Designing a minibinder against an AAA+ lid domain

The target is an AAA ATPase AAA+ lid domain-containing protein, and the sequence used here may be just one domain of it. Its binding site is a stretch of helical surface together with the adjoining loops.

Target sequence: MLSSLAFQGRTHIFKIHARSMSVERDIRFELLARLCPNSTGAEIRSVCTEAGMFAIRARRKIATEKDFLEAINKVIKSYAKFSATPRYMTYN

The starting design is a helical minibinder of 94 residues: DNMVEEFLEKLRAAGISEEKVEEFRRRLEETREEFEALAREAAAFDPGATEEDIERLTAHAAILRNLQDFVAEVDISDEELDAILRALAEVLFN

Predicted starting complex, target first:
Amino acid sequence: MLSSLAFQGRTHIFKIHARSMSVERDIRFELLARLCPNSTGAEIRSVCTEAGMFAIRARRKIATEKDFLEAINKVIKSYAKFSATPRYMTYN
Amino acid sequence: DNMVEEFLEKLRAAGISEEKVEEFRRRLEETREEFEALAREAAAFDPGATEEDIERLTAHAAILRNLQDFVAEVDISDEELDAILRALAEVLFN
């Protein structure tokens, strides 16, 4: 089953912001959008901004997919909810 | 424009030379129309977006993109780079 219009909209918003940036070729924007469920346009803009800041700190003209993934981790907490079970909970 | 002037003022306060500040301003002006068009496209996904929001998005995109090129092309010290990133965060996330 393909995703809803919300997924396609999030992918489109990523692509729009990426067009105003210098980004590496073949970034998987559909993957990035899947990692930002229920995200607003403002949150996606923040992800793109943070990705750009990672590239600037590295003095790179080009933001990479890794920069975007690190930015998602910093800005979007959705996938952090699926982190590993804490150690004390695994010994029962 | 207010966001651009705020950013440029922060750069000057951080010790970035006037020559570098004016070069960055020149780059921003050269790209303004392009980023306004992209900002309007992005704002279409927010039915509450105002003309002020579009202006802020335009400045936001222009500053970010031009910094990618600027810090890679211009002789920016590590101390200057830290100051630039601090100024950027203050302007783009407030």

The site runs from the target's His12, Ile16 and Arg19 through Ser22, across a helix bearing Thr49, Glu50, Gly52, Met53 and Ile56, to a basic loop containing Arg59, Arg60 and Lys61. All structures and binding effects here are computed predictions, not experimental measurements. Every mutation is in the binder, and each trial is made on and compared with the current lead, the best design up to that point.

Trial 1 changes Asp69, which grazes the target's Ser22 and Lys61, and Ala89, which grazes its Met53. If we introduce D69S and A89Y, does predicted binding go down? No, it holds steady, and the starting design remains the current lead. The tyrosine lies against the target's Glu50 and Met53, while binder Arg65 loses its hydrogen bond to target Ser22. The gain and loss may offset each other.

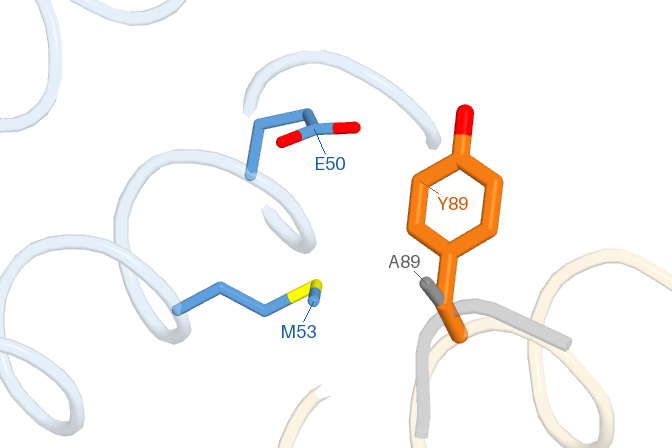
A89Y beside the target's Glu50 and Met53, with the old side chain gray, the new one orange and target residues blue. Dashes in these pictures mark polar contacts in a single prediction; the discussion ignores those that don't recur across predictions.

Trial 2 makes D78F and L81F in binder helix 4. Asp78 forms a salt bridge with the target's Arg59, and Leu81 rests against its Arg57 and Arg59. Is this variant predicted to bind less well than the current lead? Yes, its predicted binding is far weaker, and it is set aside. Phe81 adds contact with target Ile56, but the salt bridge disappears, as does the backbone hydrogen bond from binder Ser77 to Arg59. Extra hydrophobic contact probably cannot replace these polar links.

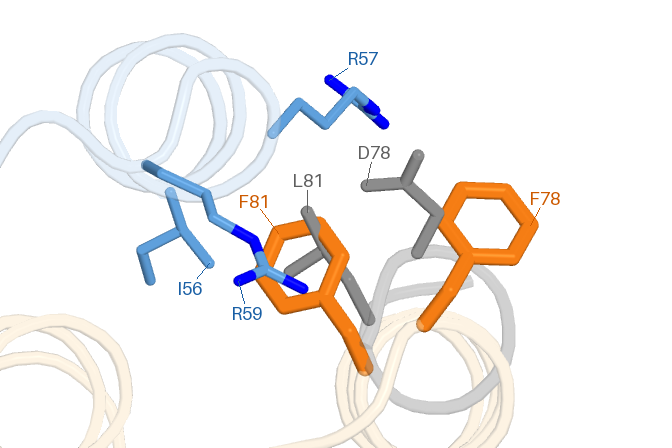
D78F and L81F with the target's Ile56, Arg57 and Arg59.

Trial 3 returns to Ala89 in helix 4, which only brushes the target's Met53. Is A89R good or bad for predicted binding? Good, and this variant becomes the current lead. The arginine lies along Met53 and forms a salt bridge with target Glu50. That pairing appears to outweigh any repulsion from the target's nearby Lys74.

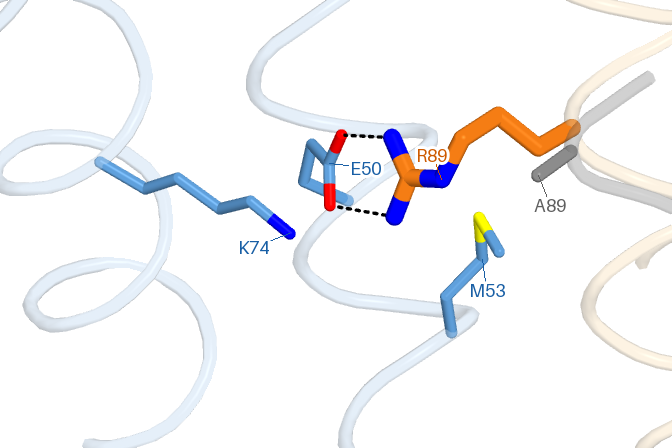
A89R with the target's Glu50, Met53 and Lys74.

Trial 4 replaces that arginine, paired with target Glu50, and Glu73, which leans on and pairs with target Lys61. Do E73D and R89L rate as positive, negative or null for predicted affinity? Strongly negative, so neither is kept. Asp73 retains its salt bridge but not the packing, while Leu89 touches target Met53 but cannot pair with Glu50. Binder Leu85 also loses Met53. The lost charge pair is a plausible cause, though both mutations may contribute.

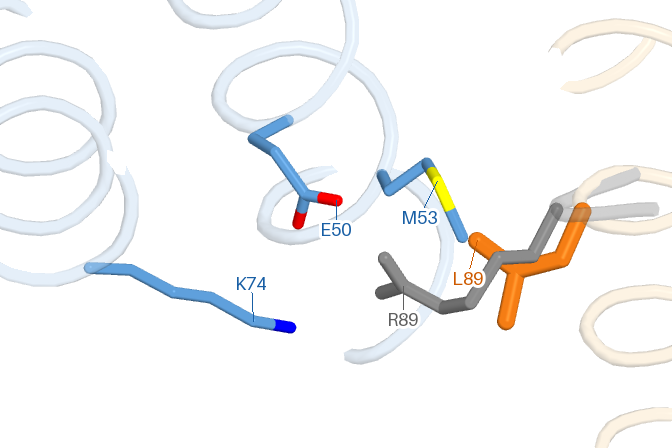
R89L with the target's Glu50, Met53 and Lys74.

Trial 5 isolates Asp69 in helix 3, at the edge of the target's Lys61. With D69S alone, does predicted binding fall? No, it stays level, and the current lead stands. Serine makes equally faint contact, and binder Gln68 gains contact with target Ser22. The aspartate's charge seems to matter little here.

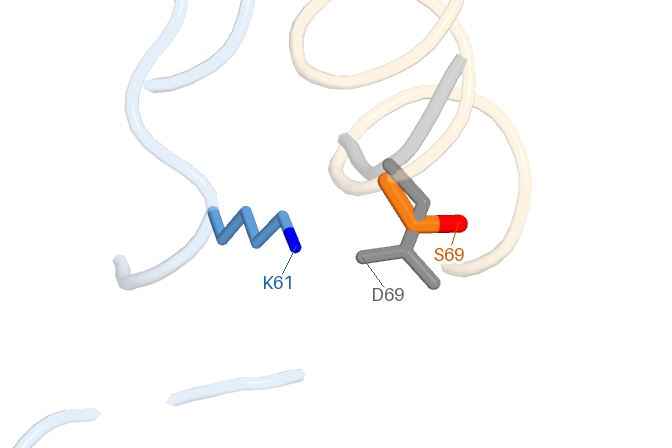
D69S beside the target's Lys61.

Trial 6 combines the peripheral D69S with L38I in helix 2, where leucine sits against the target's Arg19 and Ser20. Is weaker binding predicted? No, comparable binding is expected, and the pair is not adopted. Isoleucine meets the same residues, suggesting that either aliphatic shape can cover this patch.

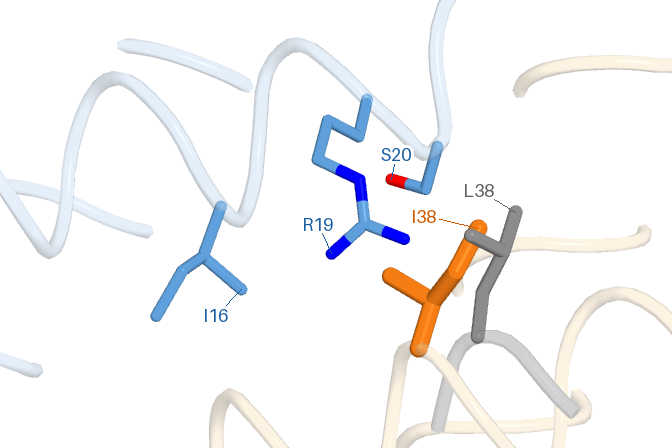
L38I with the target's Ile16, Arg19 and Ser20.

Trial 7 changes Arg65, which contacts the target's Met21 and Ser22, and Phe93, which covers its Ser46, Thr49 and Glu50. Are R65A and F93I good or bad for modelled binding? Bad, and both are dropped. Ala65 scarcely reaches the target, and Ile93 gives up Ser46. Shrinking both side chains probably costs more than is recovered by new contacts elsewhere with target Ile16 and Arg59.

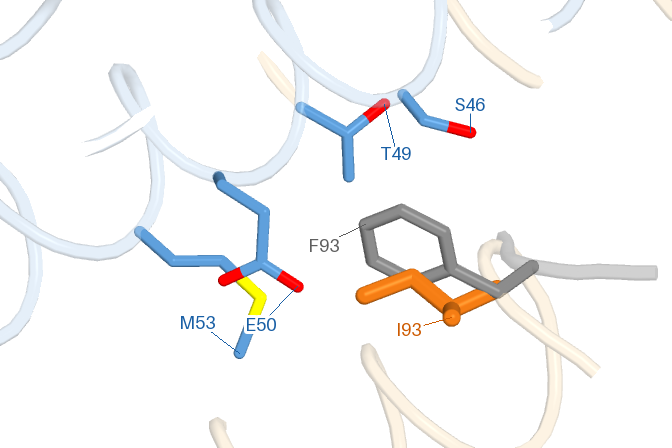
F93I with the target's Ser46, Thr49, Glu50 and Met53.

Trial 8 shortens Glu41 in helix 2, the salt-bridge partner of the target's Arg19. Is E41D positive, negative or null for predicted affinity? Null, most likely, so glutamate stays. Aspartate forms the same bridge, perhaps because the flexible arginine accommodates its shorter reach.

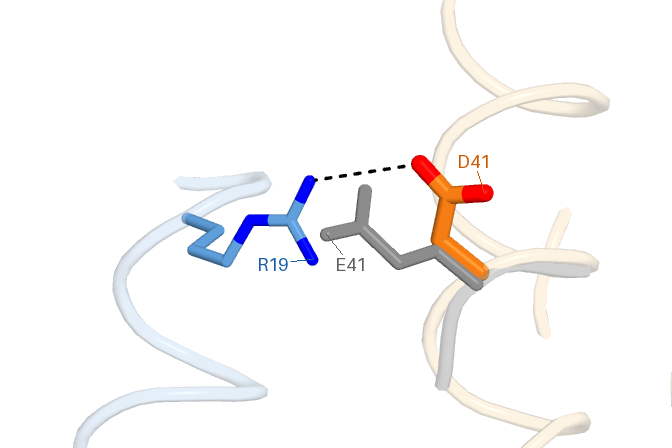
E41D beside the target's Arg19.

Trial 9 concerns Phe45, further along helix 2 and resting on the target's His12. If we introduce F45L, does modelled binding drop? No, it is about the same, and phenylalanine stays. Leucine touches both His12 and Ile16 of the target, so an aromatic ring seems unnecessary for this contact.

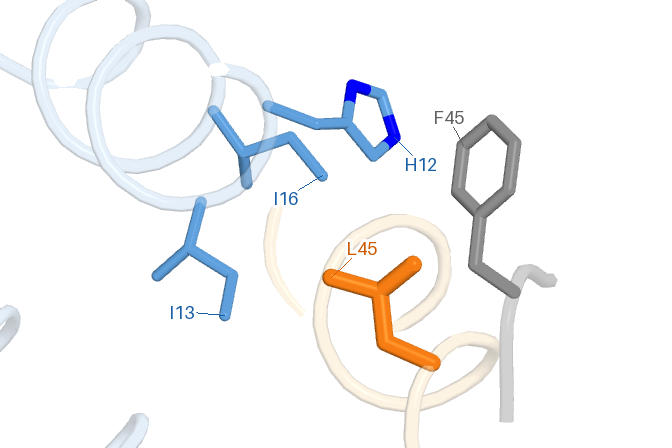
F45L with the target's His12, Ile13 and Ile16.

Trial 10 makes R89N and N94L. Arg89 engages the target's Glu50 and Met53, whereas the binder's terminal Asn94 has no lasting contact. Is binding expected to be poorer than the current lead's? Yes, weaker binding is predicted, and the variant is discarded. Asn89 forms no salt bridge and hardly meets Met53, and Leu94 finds no steady partner. Binder Leu85 and Phe93 also lose contacts. The result again points to the reach and charge of arginine, without isolating it.

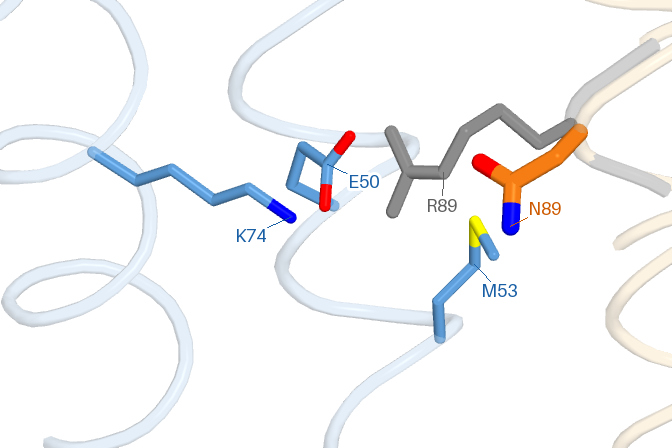
R89N with the target's Glu50, Met53 and Lys74.

Trial 11 alters neighbours on helix 2: Phe35 touches the target's Ser20, and Leu38 its Arg19 and Ser20. Are F35L and L38I good or bad for computed binding? Good, and both join Arg89 in the current lead. Each position keeps its partners. Binder Leu64 gains target Met21, and target Ser22 gains packing from binder Gln68 while losing it from Arg65. The neutral trial 6 suggests that F35L or the combination matters, but the contacts offer no clear explanation.

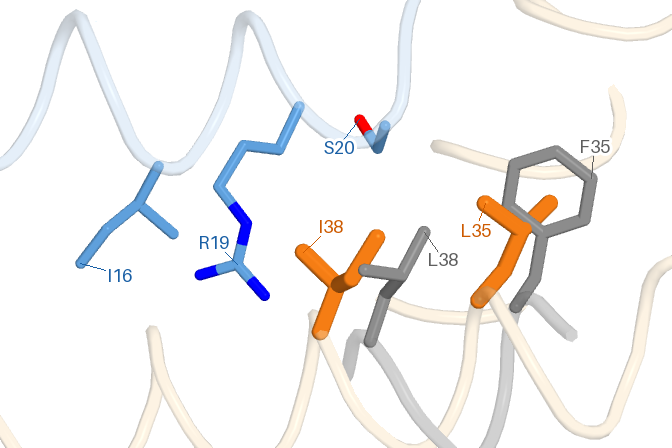
F35L and L38I with the target's Ile16, Arg19 and Ser20.

Trial 12 removes the charge from Glu41, still paired with the target's Arg19. How does E41Q rate for predicted affinity: positive, negative or null? Null, most likely, and the current lead is unchanged. Glutamine hydrogen-bonds to Arg19, so a neutral polar partner apparently serves about as well as an acid.

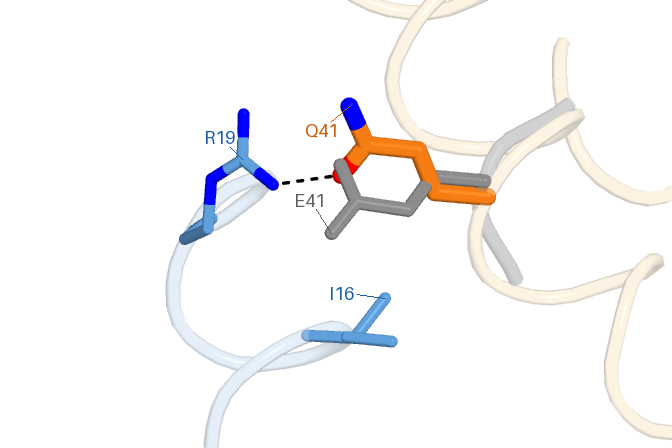
E41Q with the target's Ile16 and Arg19.

Trial 13 changes Leu67, which lies against the target's Ile56, and Asp69, which skims its Lys61. With L67A and D69S, does predicted binding go down? No, it goes up, and both enter the current lead. Ala67 still meets Ile56, and Ser69 now settles against Lys61. Binder Arg65 gains a hydrogen bond to the backbone of target Arg19, and binder Val71 and Leu81 reach target Arg59 and Ile56 respectively, although some other contacts lapse. Helix 3 may be seating differently. D69S was neutral earlier, but L67A has not been tested alone, so the gain belongs to the pair.

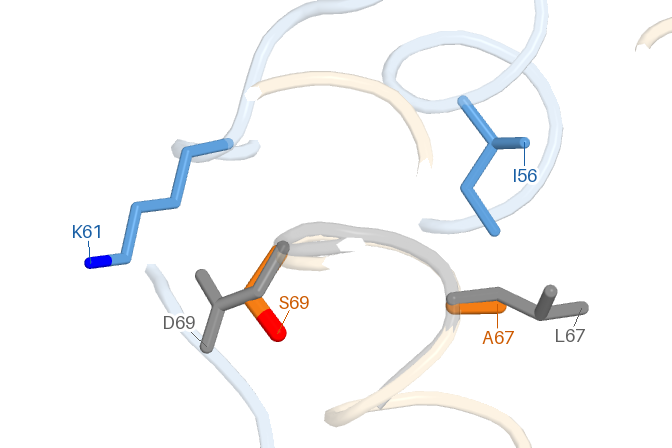
L67A and D69S with the target's Ile56 and Lys61.

Trial 14 makes R65K and A67E. Arg65 hydrogen-bonds to the target backbone at Arg19 and Ser20, and Ala67 touches target Ile56. Is binding predicted to weaken? No, similar binding is expected, and neither mutation is retained. Lys65 trades those bonds for contact with target Met21, while Glu67 still meets Ile56. The bonds therefore seem replaceable, and position 67 apparently need not be tiny.

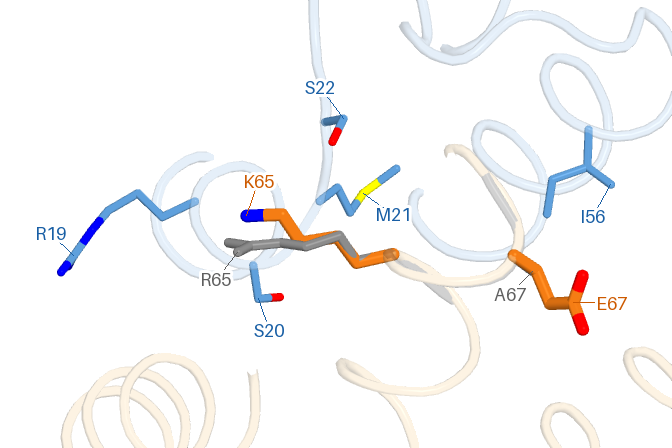
R65K and A67E with the target's Arg19, Ser20, Met21, Ser22 and Ile56.

Trial 15 revisits Phe93 in helix 4, now covering the target's Thr49, Glu50 and Met53. Is F93L good or bad for predicted binding? Neither, so phenylalanine remains. Leucine keeps Thr49 and Glu50 and exchanges Met53 for target Ser46. A sizeable hydrophobic side chain seems sufficient.

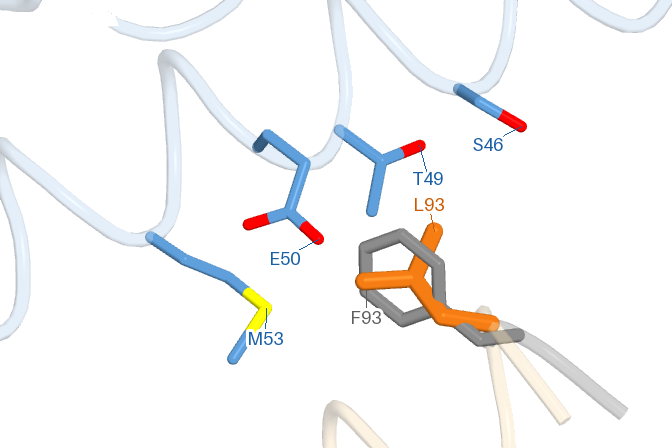
F93L with the target's Ser46, Thr49, Glu50 and Met53.

Trial 16 enlarges Val71, which contacts the target's Ile56 and Arg59, and Ala72, which contacts its Lys61. Are V71I and A72Q positive, negative or null for computed affinity? Most likely null, and they are not carried forward. Both positions keep their partners, and Gln72 adds a hydrogen bond to the backbone of Arg59. However, binder Ala67, Leu81 and Leu88 lose touch with Ile56, which may cancel the benefit.

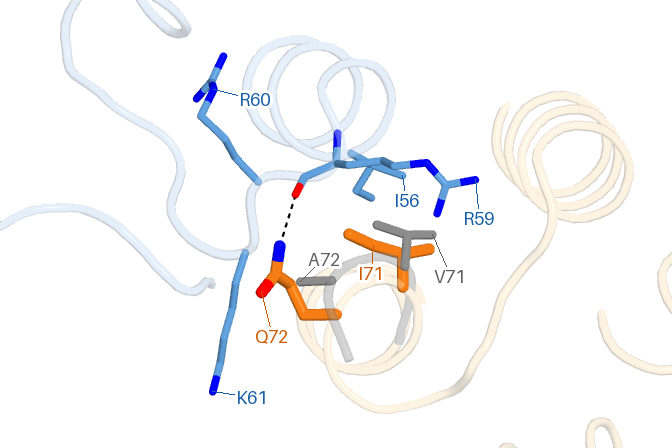
V71I and A72Q with the target's Ile56, Arg59, Arg60 and Lys61.

Trial 17 changes Leu64 in helix 3, nestled against the target's Met21 and Gly52, and Ala72, beside its Lys61. If we introduce L64F and A72K, does predicted binding fall? Yes, it drops sharply, and the current lead stands. Phe64 additionally touches target Thr49, Met53 and Ile56, but binder Ala67, Ser69 and Val71 each lose a contact. The ring may wedge the helices apart, and Lys72 may be repelled by Lys61, which it still touches. This trial cannot separate the two effects.

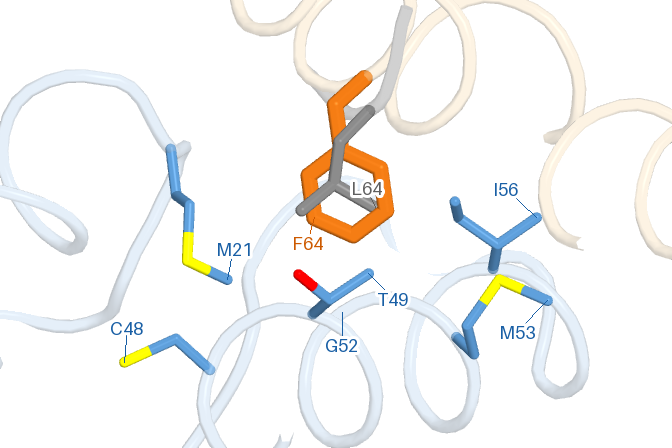
L64F with the target's Met21, Cys48, Thr49, Gly52, Met53 and Ile56.

Trial 18 makes V71Q and I76W. Val71 rests on the target's Ile56 and Arg59, and Ile76, in a binder loop, hydrogen-bonds to Arg59 through its own backbone. Is weaker binding predicted for this pair? No, comparable binding is expected, and the variant is not adopted. Gln71 keeps its partners and bonds to the backbone of target Arg60, while some nearby packing against Ile56 and Lys61 is lost. Trp76 preserves the loop's hydrogen bond, presumably because that bond does not use the side chain.

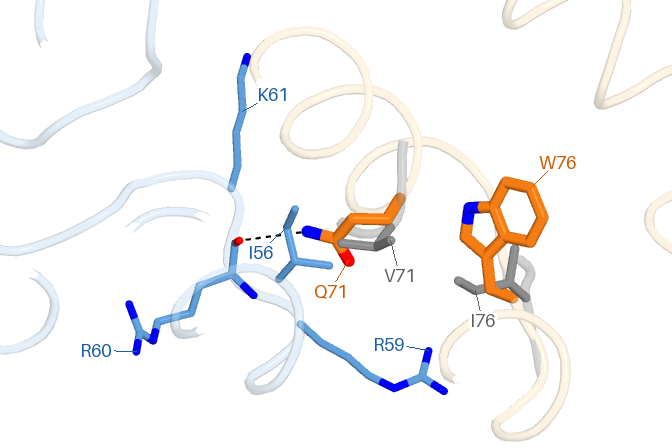
V71Q and I76W with the target's Ile56, Arg59, Arg60 and Lys61.

The best design overall is that of trial 13, carrying F35L, L38I, L67A, D69S and A89R. It is predicted to bind far better than the starting design, and its interface is modelled with confidence.

Final sequence: DNMVEEFLEKLRAAGISEEKVEEFRRRLEETREELEAIAREAAAFDPGATEEDIERLTAHAAILRNAQSFVAEVDISDEELDAILRALREVLFN

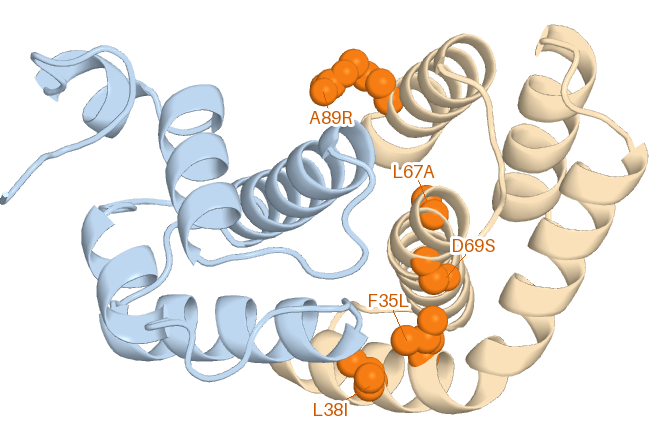
The whole final complex, with the target pale blue, the binder pale orange and the side chains that differ from the start as orange spheres.

Against this target, the predictions favor a hydrophobic centre flanked by complementary charges. Binder Leu64 fits against target Met21 and Gly52, while binder Leu81, Leu85, Leu88, Leu92 and Phe93 cover the target's Thr49, Met53 and Ile56. The clearest single preference is arginine at binder position 89, reaching target Glu50. At the target's basic loop, the favored design offers Asp78 and the backbone of residues 76 and 77 to Arg59, and Gln68 and Glu73 to Lys61.

Elsewhere on the binder, the predictions favor Leu35 with Ile38, and Ala67 with Ser69. They accept an acid or glutamine at position 41, leucine or phenylalanine at 45 and 93, and varied side chains at 71 and 76. The changes to avoid were all tested in pairs: losing Arg89 alongside E73D or N94L, placing phenylalanines at 78 and 81, trimming 65 and 93 together, and combining a ring at 64 with lysine at 72. Preserving the charge pairs and the fit appears to matter more than touching additional target residues.